# Designing a minibinder against exocyst complex component 3

The target is exocyst complex component 3.

Target sequence: MQRLQEEAQWLTVVEYVRALMQKRLVCRSAEERRQLAQQMVQDDQQFREILHGLEGEGSVPEVNPLSLLPVLADFIRLKDPGMLTLEVSGLAAKYPDISEEHVSVLLDIRGDVSRDIRGAVLDLLEQSAPPLPAGYRPIFTDILVPHPTMAFCLPTAKCA

Starting binder sequence: MKLYDYYYSTGLPPPYDESLKLFKEKDEKSYKLIKKLYKVASKIKFESEEEYKEKKERILELIEEFKGNEFLVFALIFVILALEEKRKRQ

Co-folded model of the target and the binder:
Amino acid sequence: MQRLQEEAQWLTVVEYVRALMQKRLVCRSAEERRQLAQQMVQDDQQFREILHGLEGEGSVPEVNPLSLLPVLADFIRLKDPGMLTLEVSGLAAKYPDISEEHVSVLLDIRGDVSRDIRGAVLDLLEQSAPPLPAGYRPIFTDILVPHPTMAFCLPTAKCA
Amino acid sequence: MKLYDYYYSTGLPPPYDESLKLFKEKDEKSYKLIKKLYKVASKIKFESEEEYKEKKERILELIEEFKGNEFLVFALIFVILALEEKRKRQ
Repeated sequence: MQRLQEEAQWLTVVEYVRALMQKRLVCRSAEERRQLAQQMVQDDQQFREILHGLEGEGSVPEVNPLSLLPVLADFIRLKDPGMLTLEVSGLAAKYPDISEEHVSVLLDIRGDVSRDIRGAVLDLLEQSAPPLPAGYRPIFTDILVPHPTMAFCLPTAKCA
Repeated sequence: MKLYDYYYSTGLPPPYDESLKLFKEKDEKSYKLIKKLYKVASKIKFESEEEYKEKKERILELIEEFKGNEFLVFALIFVILALEEKRKRQ
């Protein structure tokens, strides 16, 4: 029973991230970044509650070992973009199949990342790529990032 | 002795000048990345001693997490030095 809940959570989270990578949202302020991150955390909590509700009452919710949405939310809402270069190594360690394209979308969503910081983040990601550990189930490998020529740039965009 | 153990046992930076020179001669890509990280570290913001300590503590947590990766440990300690230099100038 716990395996079915974990699989449903996994698939839900993967499809959530796929949609995030495809929408090409851009935040215009720290408040918009916080609101997006809060929505991601709330959505993750709602998924967990729905799945645990199917098992009946009285169960203490277990911490879901797949913490992807809160981890991505923290990356998006981090106040000081200068700290992103330090945090990308932790992201790569937790999800070693994440690519430069995926991280580049996360940086685009933030809307506050300078060329210098972006270059450092992506270069450090390349240097931080550990081998995939035994038993790691790839998440990002099947999540395609749209080709840039198929995406469009808006003069202004709202975070969802 | 690993760089992590050296830093914690002495409170002093490792022999960065010599190590950095070796990177420049043997691994130019890593050398350029370390210099880029130092430049970006100068953009790390803090308005109080408490905020500085929080950011430094986060870097120390990352060093502990990655202590088996000598390049990353070297780079992170170099970032701490850049942050400390910025703190002293404020």

All structures and changes in binding described here come from computation, and none has been measured.

## Polar contacts on binder helices 3 and 4

Step 1 makes the mutation K55R in binder helix 4, where the lysine forms a salt bridge with target D80 and rests against target M83. The K55R variant is predicted to bind far less tightly than the reference, meaning the best design so far, which here is the starting binder. The model cannot place the variant on the target with confidence, so its contacts are unknown. Arginine keeps the positive charge, but its broad guanidinium group may not fit where the slimmer lysine does. K55 stays.

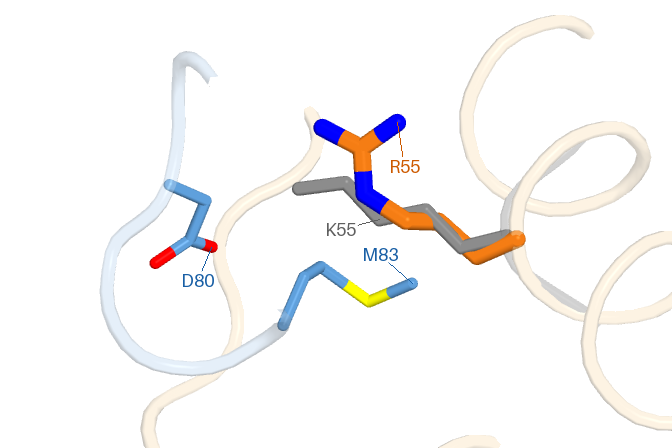
K55R beside target D80 and M83, with the old side chain in gray, the new one in orange and target residues in blue. Dashes in these pictures mark polar contacts in a single prediction; some don't hold up in repeat predictions, and the text doesn't count them.

Step 2 is T10N+K43Q. Binder T10, in helix 1, has no lasting contact with the target, while K43, in helix 3, forms a salt bridge with target D116. Of the two designs, the better predicted binder is the variant, which becomes the reference. N10 also stays off the target, and Q43 only grazes target D80, S114, D116 and I117. The lost salt bridge may be dispensable because binder K39 also pairs with D116. The contacts do not explain the gain, however, and neither mutation can be credited alone.

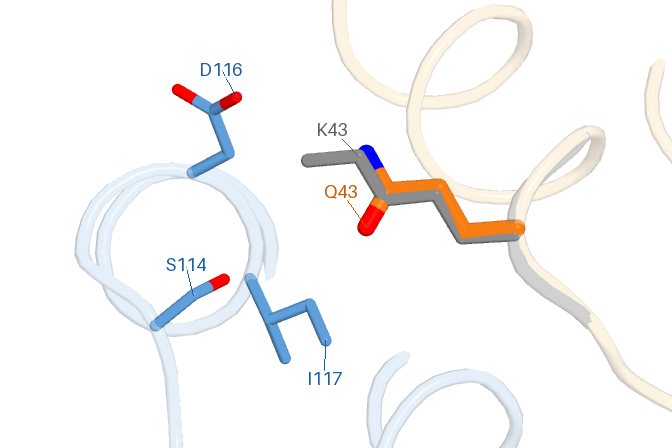
K43Q with target S114, D116 and I117.

Step 3 is S30R in binder helix 3, where the serine makes a hydrogen bond to target Q127. When S30R is introduced, the modelled complex is tighter, and the mutation is carried forward. R30 bonds to the same glutamine. A long, flexible donor may reach it more comfortably than serine does, though the contacts themselves show no difference.

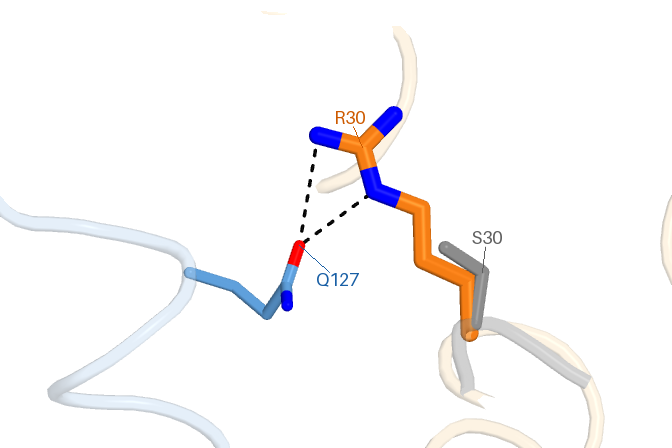
S30R with target Q127.

## Binder helices 4 and 5 around target T85 and L86

Step 4 is F74N, at a helix 5 phenylalanine with no stable target contact. Grafting F74N onto the reference greatly loosens its predicted grip, so F74 is kept. The asparagine does not engage the target either. The cost is probably indirect: the aromatic ring may support the binder's own fold, a job for which a small polar residue with low helix propensity is poorly suited.

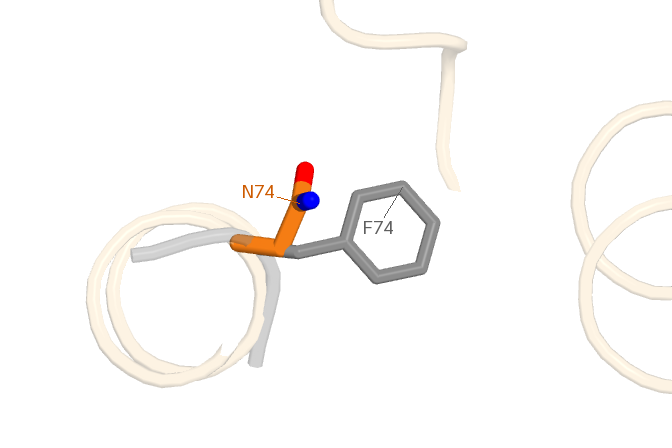
F74N, with no target residue near enough to draw.

Step 5 is V79Q, also in helix 5, where the valine lies against target L86. Where V79Q is made, the computed affinity climbs, and the variant becomes the reference. Q79 makes a hydrogen bond to target T85. Elsewhere, binder V40 trades target D116 for G82, and binder L72 eases away from target L124. Glutamine's reach and amide group plausibly suit the threonine hydroxyl, while binder I59 and L62 still cover L86.

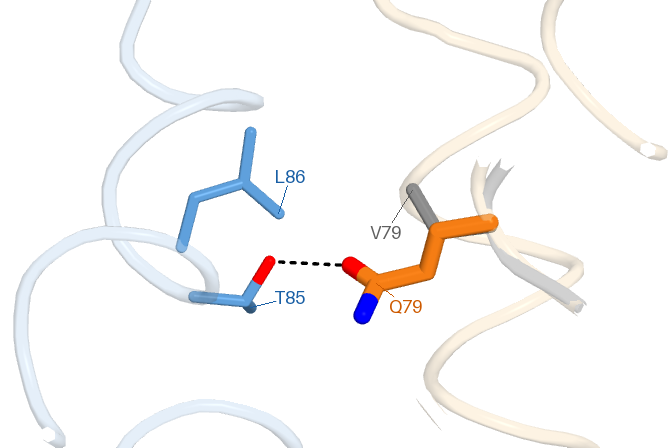
V79Q with target T85 and L86.

Step 6 is L62F in helix 4, at one of the residues covering target L86. The L62F variant should, by prediction, bind less tightly than the reference, and L62 stays. F62 still meets L86 and also reaches target E87. The extra contact does not pay, perhaps because a rigid ring crowds a space that leucine already fills and brings a nonpolar surface up to a charged residue.

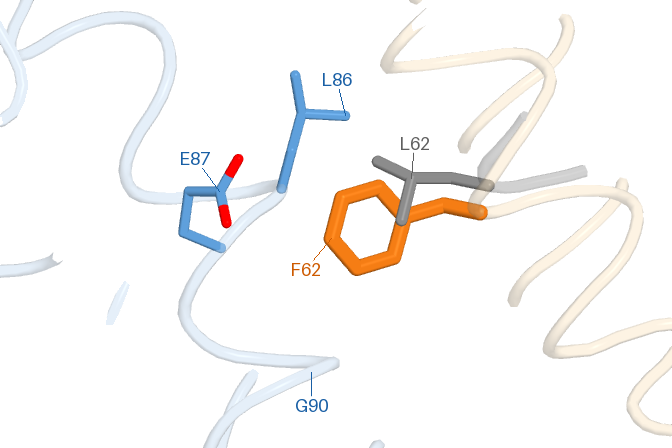
L62F with target L86, E87 and G90.

## Binder helix 5 facing target Q127 and T85

Step 7 is F71I+L81V, both in helix 5. Binder F71 lies against target Q127, and L81 has no persistent target contact. Of the two designs, the reference is by far the better predicted binder and is retained. I71 only brushes Q127, V81 stays off the target, and binder R30 loses its hydrogen bond to Q127. New contacts from binder K29 to Q127, and from binder L72 to target S89 and L124, do not compensate. Loss of the ring is a likely cause, but this step cannot separate the mutations.

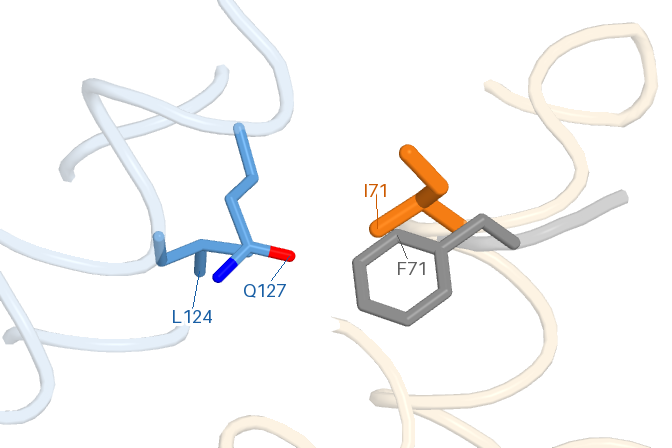
F71I with target L124 and Q127.

Step 8 is Q79T, replacing the glutamine that bonds to target T85. When Q79T is introduced, the predicted complex is weaker, so Q79 remains. T79 sits against target L86 without the bond to T85, and binder L72 returns to target L124, much as with the original valine. Threonine is polar but has valine's short, branched shape, which suggests that this position needs reach as well as polarity.

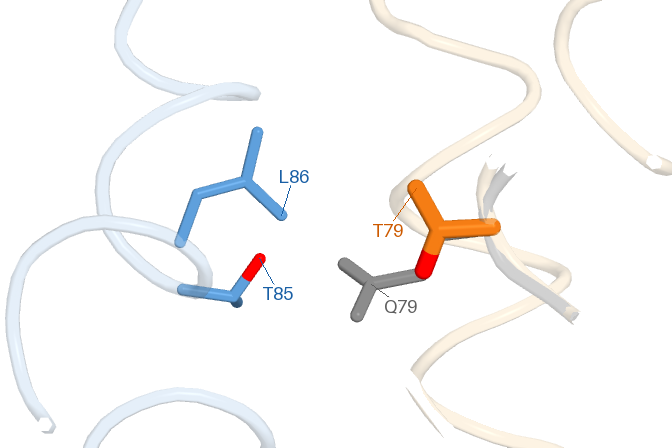
Q79T with target T85 and L86.

Step 9 is F71I+R87K, changing the ring against target Q127 and a helix 5 arginine with no regular target contact. Grafting this pair onto the reference sharply loosens its modelled grip, and neither mutation is kept. No reliable bound arrangement emerges, so there are no new contacts to read. F71I is shared with step 7, which casts suspicion on it without clearing R87K.

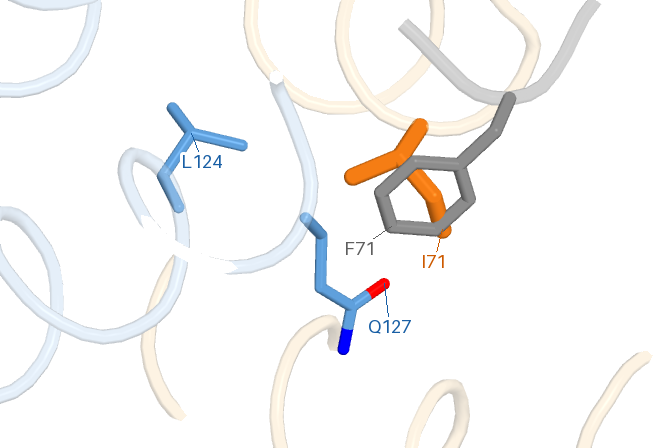
F71I, from the pair with R87K, beside target L124 and Q127.

Step 10 is F71I alone, again removing the ring that rests on target Q127. Where F71I is made, predicted affinity drops steeply, and the reference keeps F71. I71 hardly reaches Q127, binder L72 gains a contact with target S89, and the hydrogen bond from binder R30 again disappears. This mutation is therefore sufficient for a large loss, whatever its earlier partners add. The flat ring probably gives the glutamine a surface to lie on and holds it in place for R30, which the shorter isoleucine cannot do.

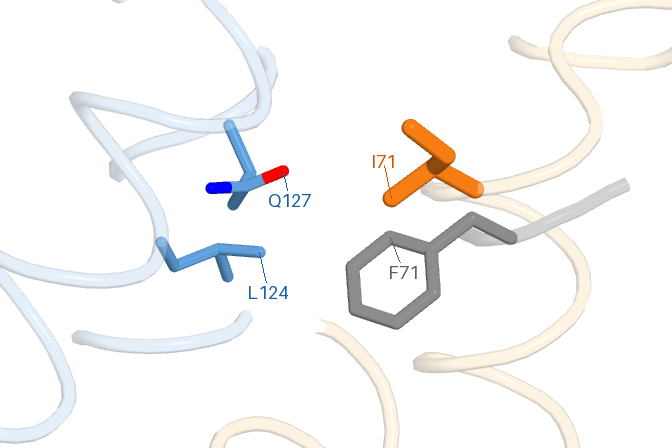
F71I on its own, with target L124 and Q127.

## The target-facing surface of binder helices 3 to 5

Step 11 is L37A in helix 3, where the leucine contacts target T85 and L124. The L37A variant is expected to bind much less tightly than the reference, so L37 stays. A37 makes only slight contact with L124. Binder V40 shifts from target G82 to T85, while binder K36 and L72 pick up target A120 and S89, respectively. Alanine likely leaves a hydrophobic gap that these adjustments cannot fill.

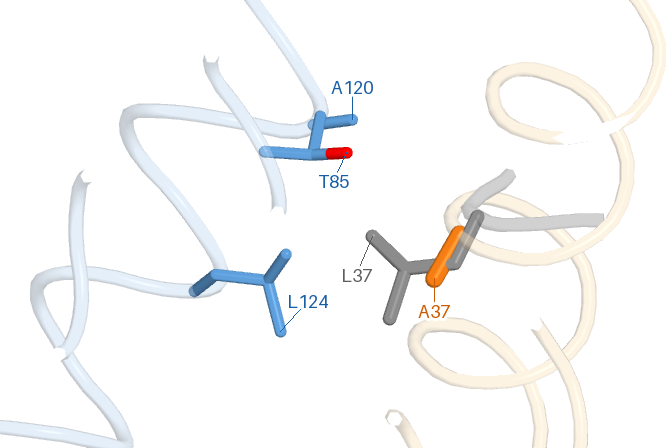
L37A with target T85, A120 and L124.

Step 12 is L62F+F71I, at the binder residues lying against target L86 and Q127, respectively. Of the two designs, the computed advantage goes to the reference by a wide margin, and it is unchanged. F62 keeps the L86 contact, I71 skims Q127, and binder L72 gains target L124. The R30 hydrogen bond is lost, as is the salt bridge from binder K29 to target E126. Each mutation is unfavorable alone, and a ring added at 62 evidently does not replace the one removed at 71.

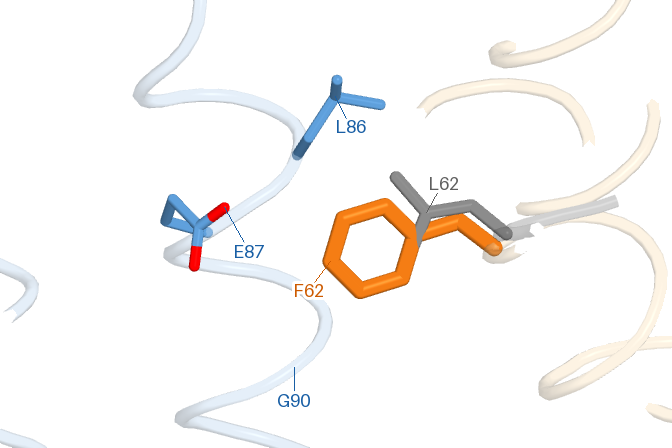
L62F with target L86, E87 and G90.

Step 13 is F71L+Q79K, replacing both the ring on target Q127 and the hydrogen bond partner of target T85. When these are introduced, the complex is predicted to be far weaker, and both are dropped. The variant's position on the target is too uncertain to assign contacts. Leucine lacks the aromatic face, and lysine may place a charge beside nonpolar target M83 and L86. Either could be responsible.

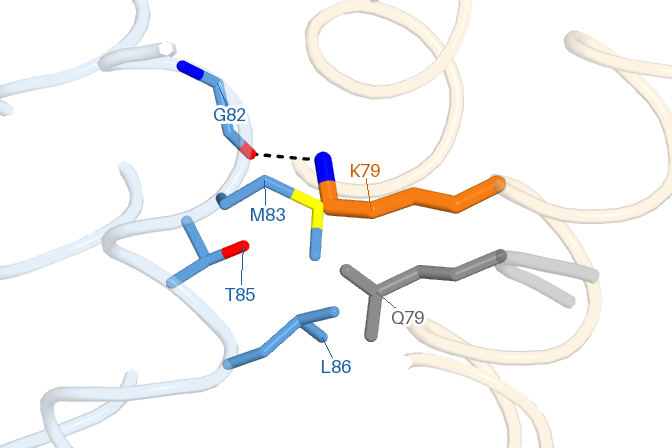
Q79K with target G82, M83, T85 and L86.

Step 14 is V40D+L72I. Binder V40, in helix 3, sits against target G82 and I117, while L72, in helix 5, lightly touches target S89, L124 and S128. Grafting the pair onto the reference severely loosens its predicted grip, so it is discarded. The model finds no convincing way to dock the variant. Aspartate would put a negative charge in a nonpolar spot near target D116, making it the likelier cause, but L72I is not tested separately.

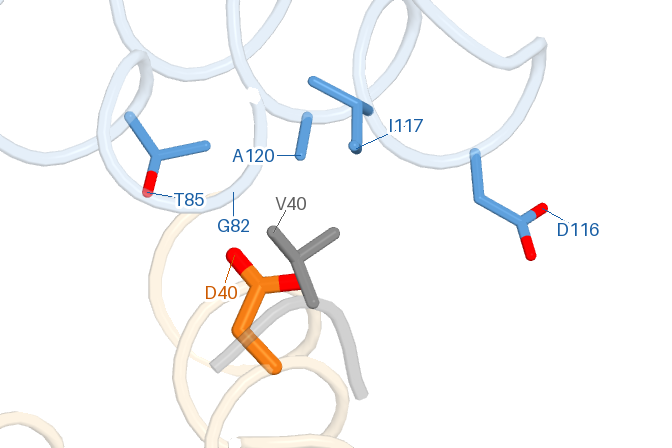
V40D, with the variant laid onto the reference's pose, beside target G82, T85, D116, I117 and A120.

Step 15 is S42E, at a helix 3 serine with no sustained target contact. Where S42E is made, predicted affinity is roughly preserved, and the reference stays as it is. E42 does not engage the target either, and probably faces solvent, where a charge costs little.

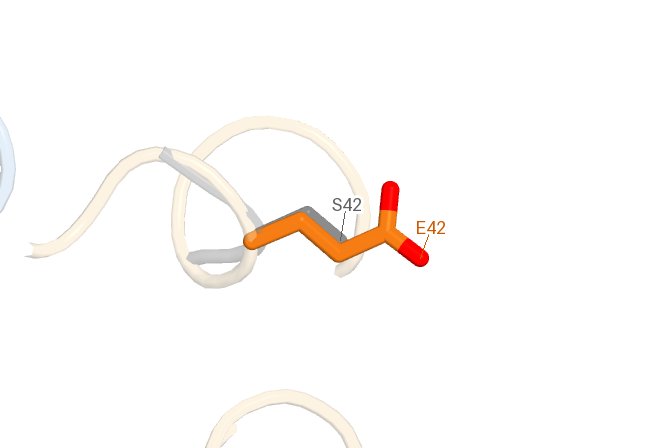
S42E, with no target residue close enough to show.

## The resulting complex

The best design overall is the one from step 5, carrying T10N+S30R+K43Q+V79Q. It is predicted to bind far better than the starting binder, with a confidently modelled interface.

Final binder sequence: MKLYDYYYSNGLPPPYDESLKLFKEKDEKRYKLIKKLYKVASQIKFESEEEYKEKKERILELIEEFKGNEFLVFALIFQILALEEKRKRQ

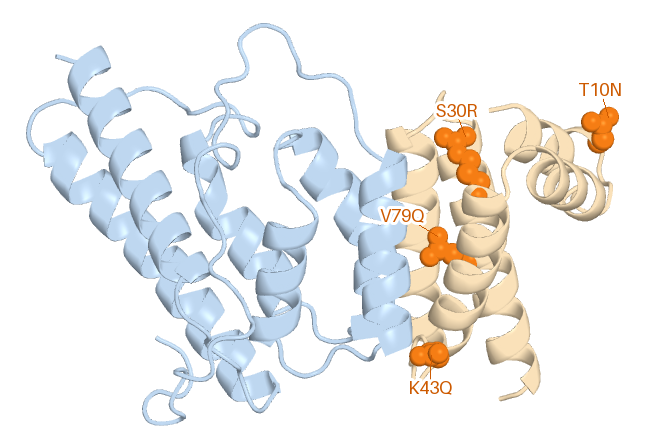
The whole final complex, with the target in pale blue, the binder in pale orange and side chains that differ from the start as orange spheres.

## What the target asks of a binder

The predictions favor well-fitted hydrophobic side chains against the target's helices. These include leucine at binder position 37 against target T85 and L124, leucine rather than phenylalanine at 62 against target L86, and probably a nonpolar residue at 40 against target G82 and I117. Target Q127 is best served by phenylalanine at binder position 71 together with arginine at 30.

Among polar contacts, the predictions favor glutamine at binder position 79 for target T85, and lysine rather than arginine at 55 for target D80. Binder K29, K36, K39 and R58 pair with target E126, D123, D116 and E87, respectively, though none is mutated here. The salt bridge from binder position 43 appears dispensable.

The predictions argue against shrinking binder L37, removing the ring at 71, using a short branched residue at 79 and, less certainly, placing an acid at 40. Positions away from the target also need care: binder position 42 tolerates glutamate, but replacing F74 with asparagine carries a large predicted cost.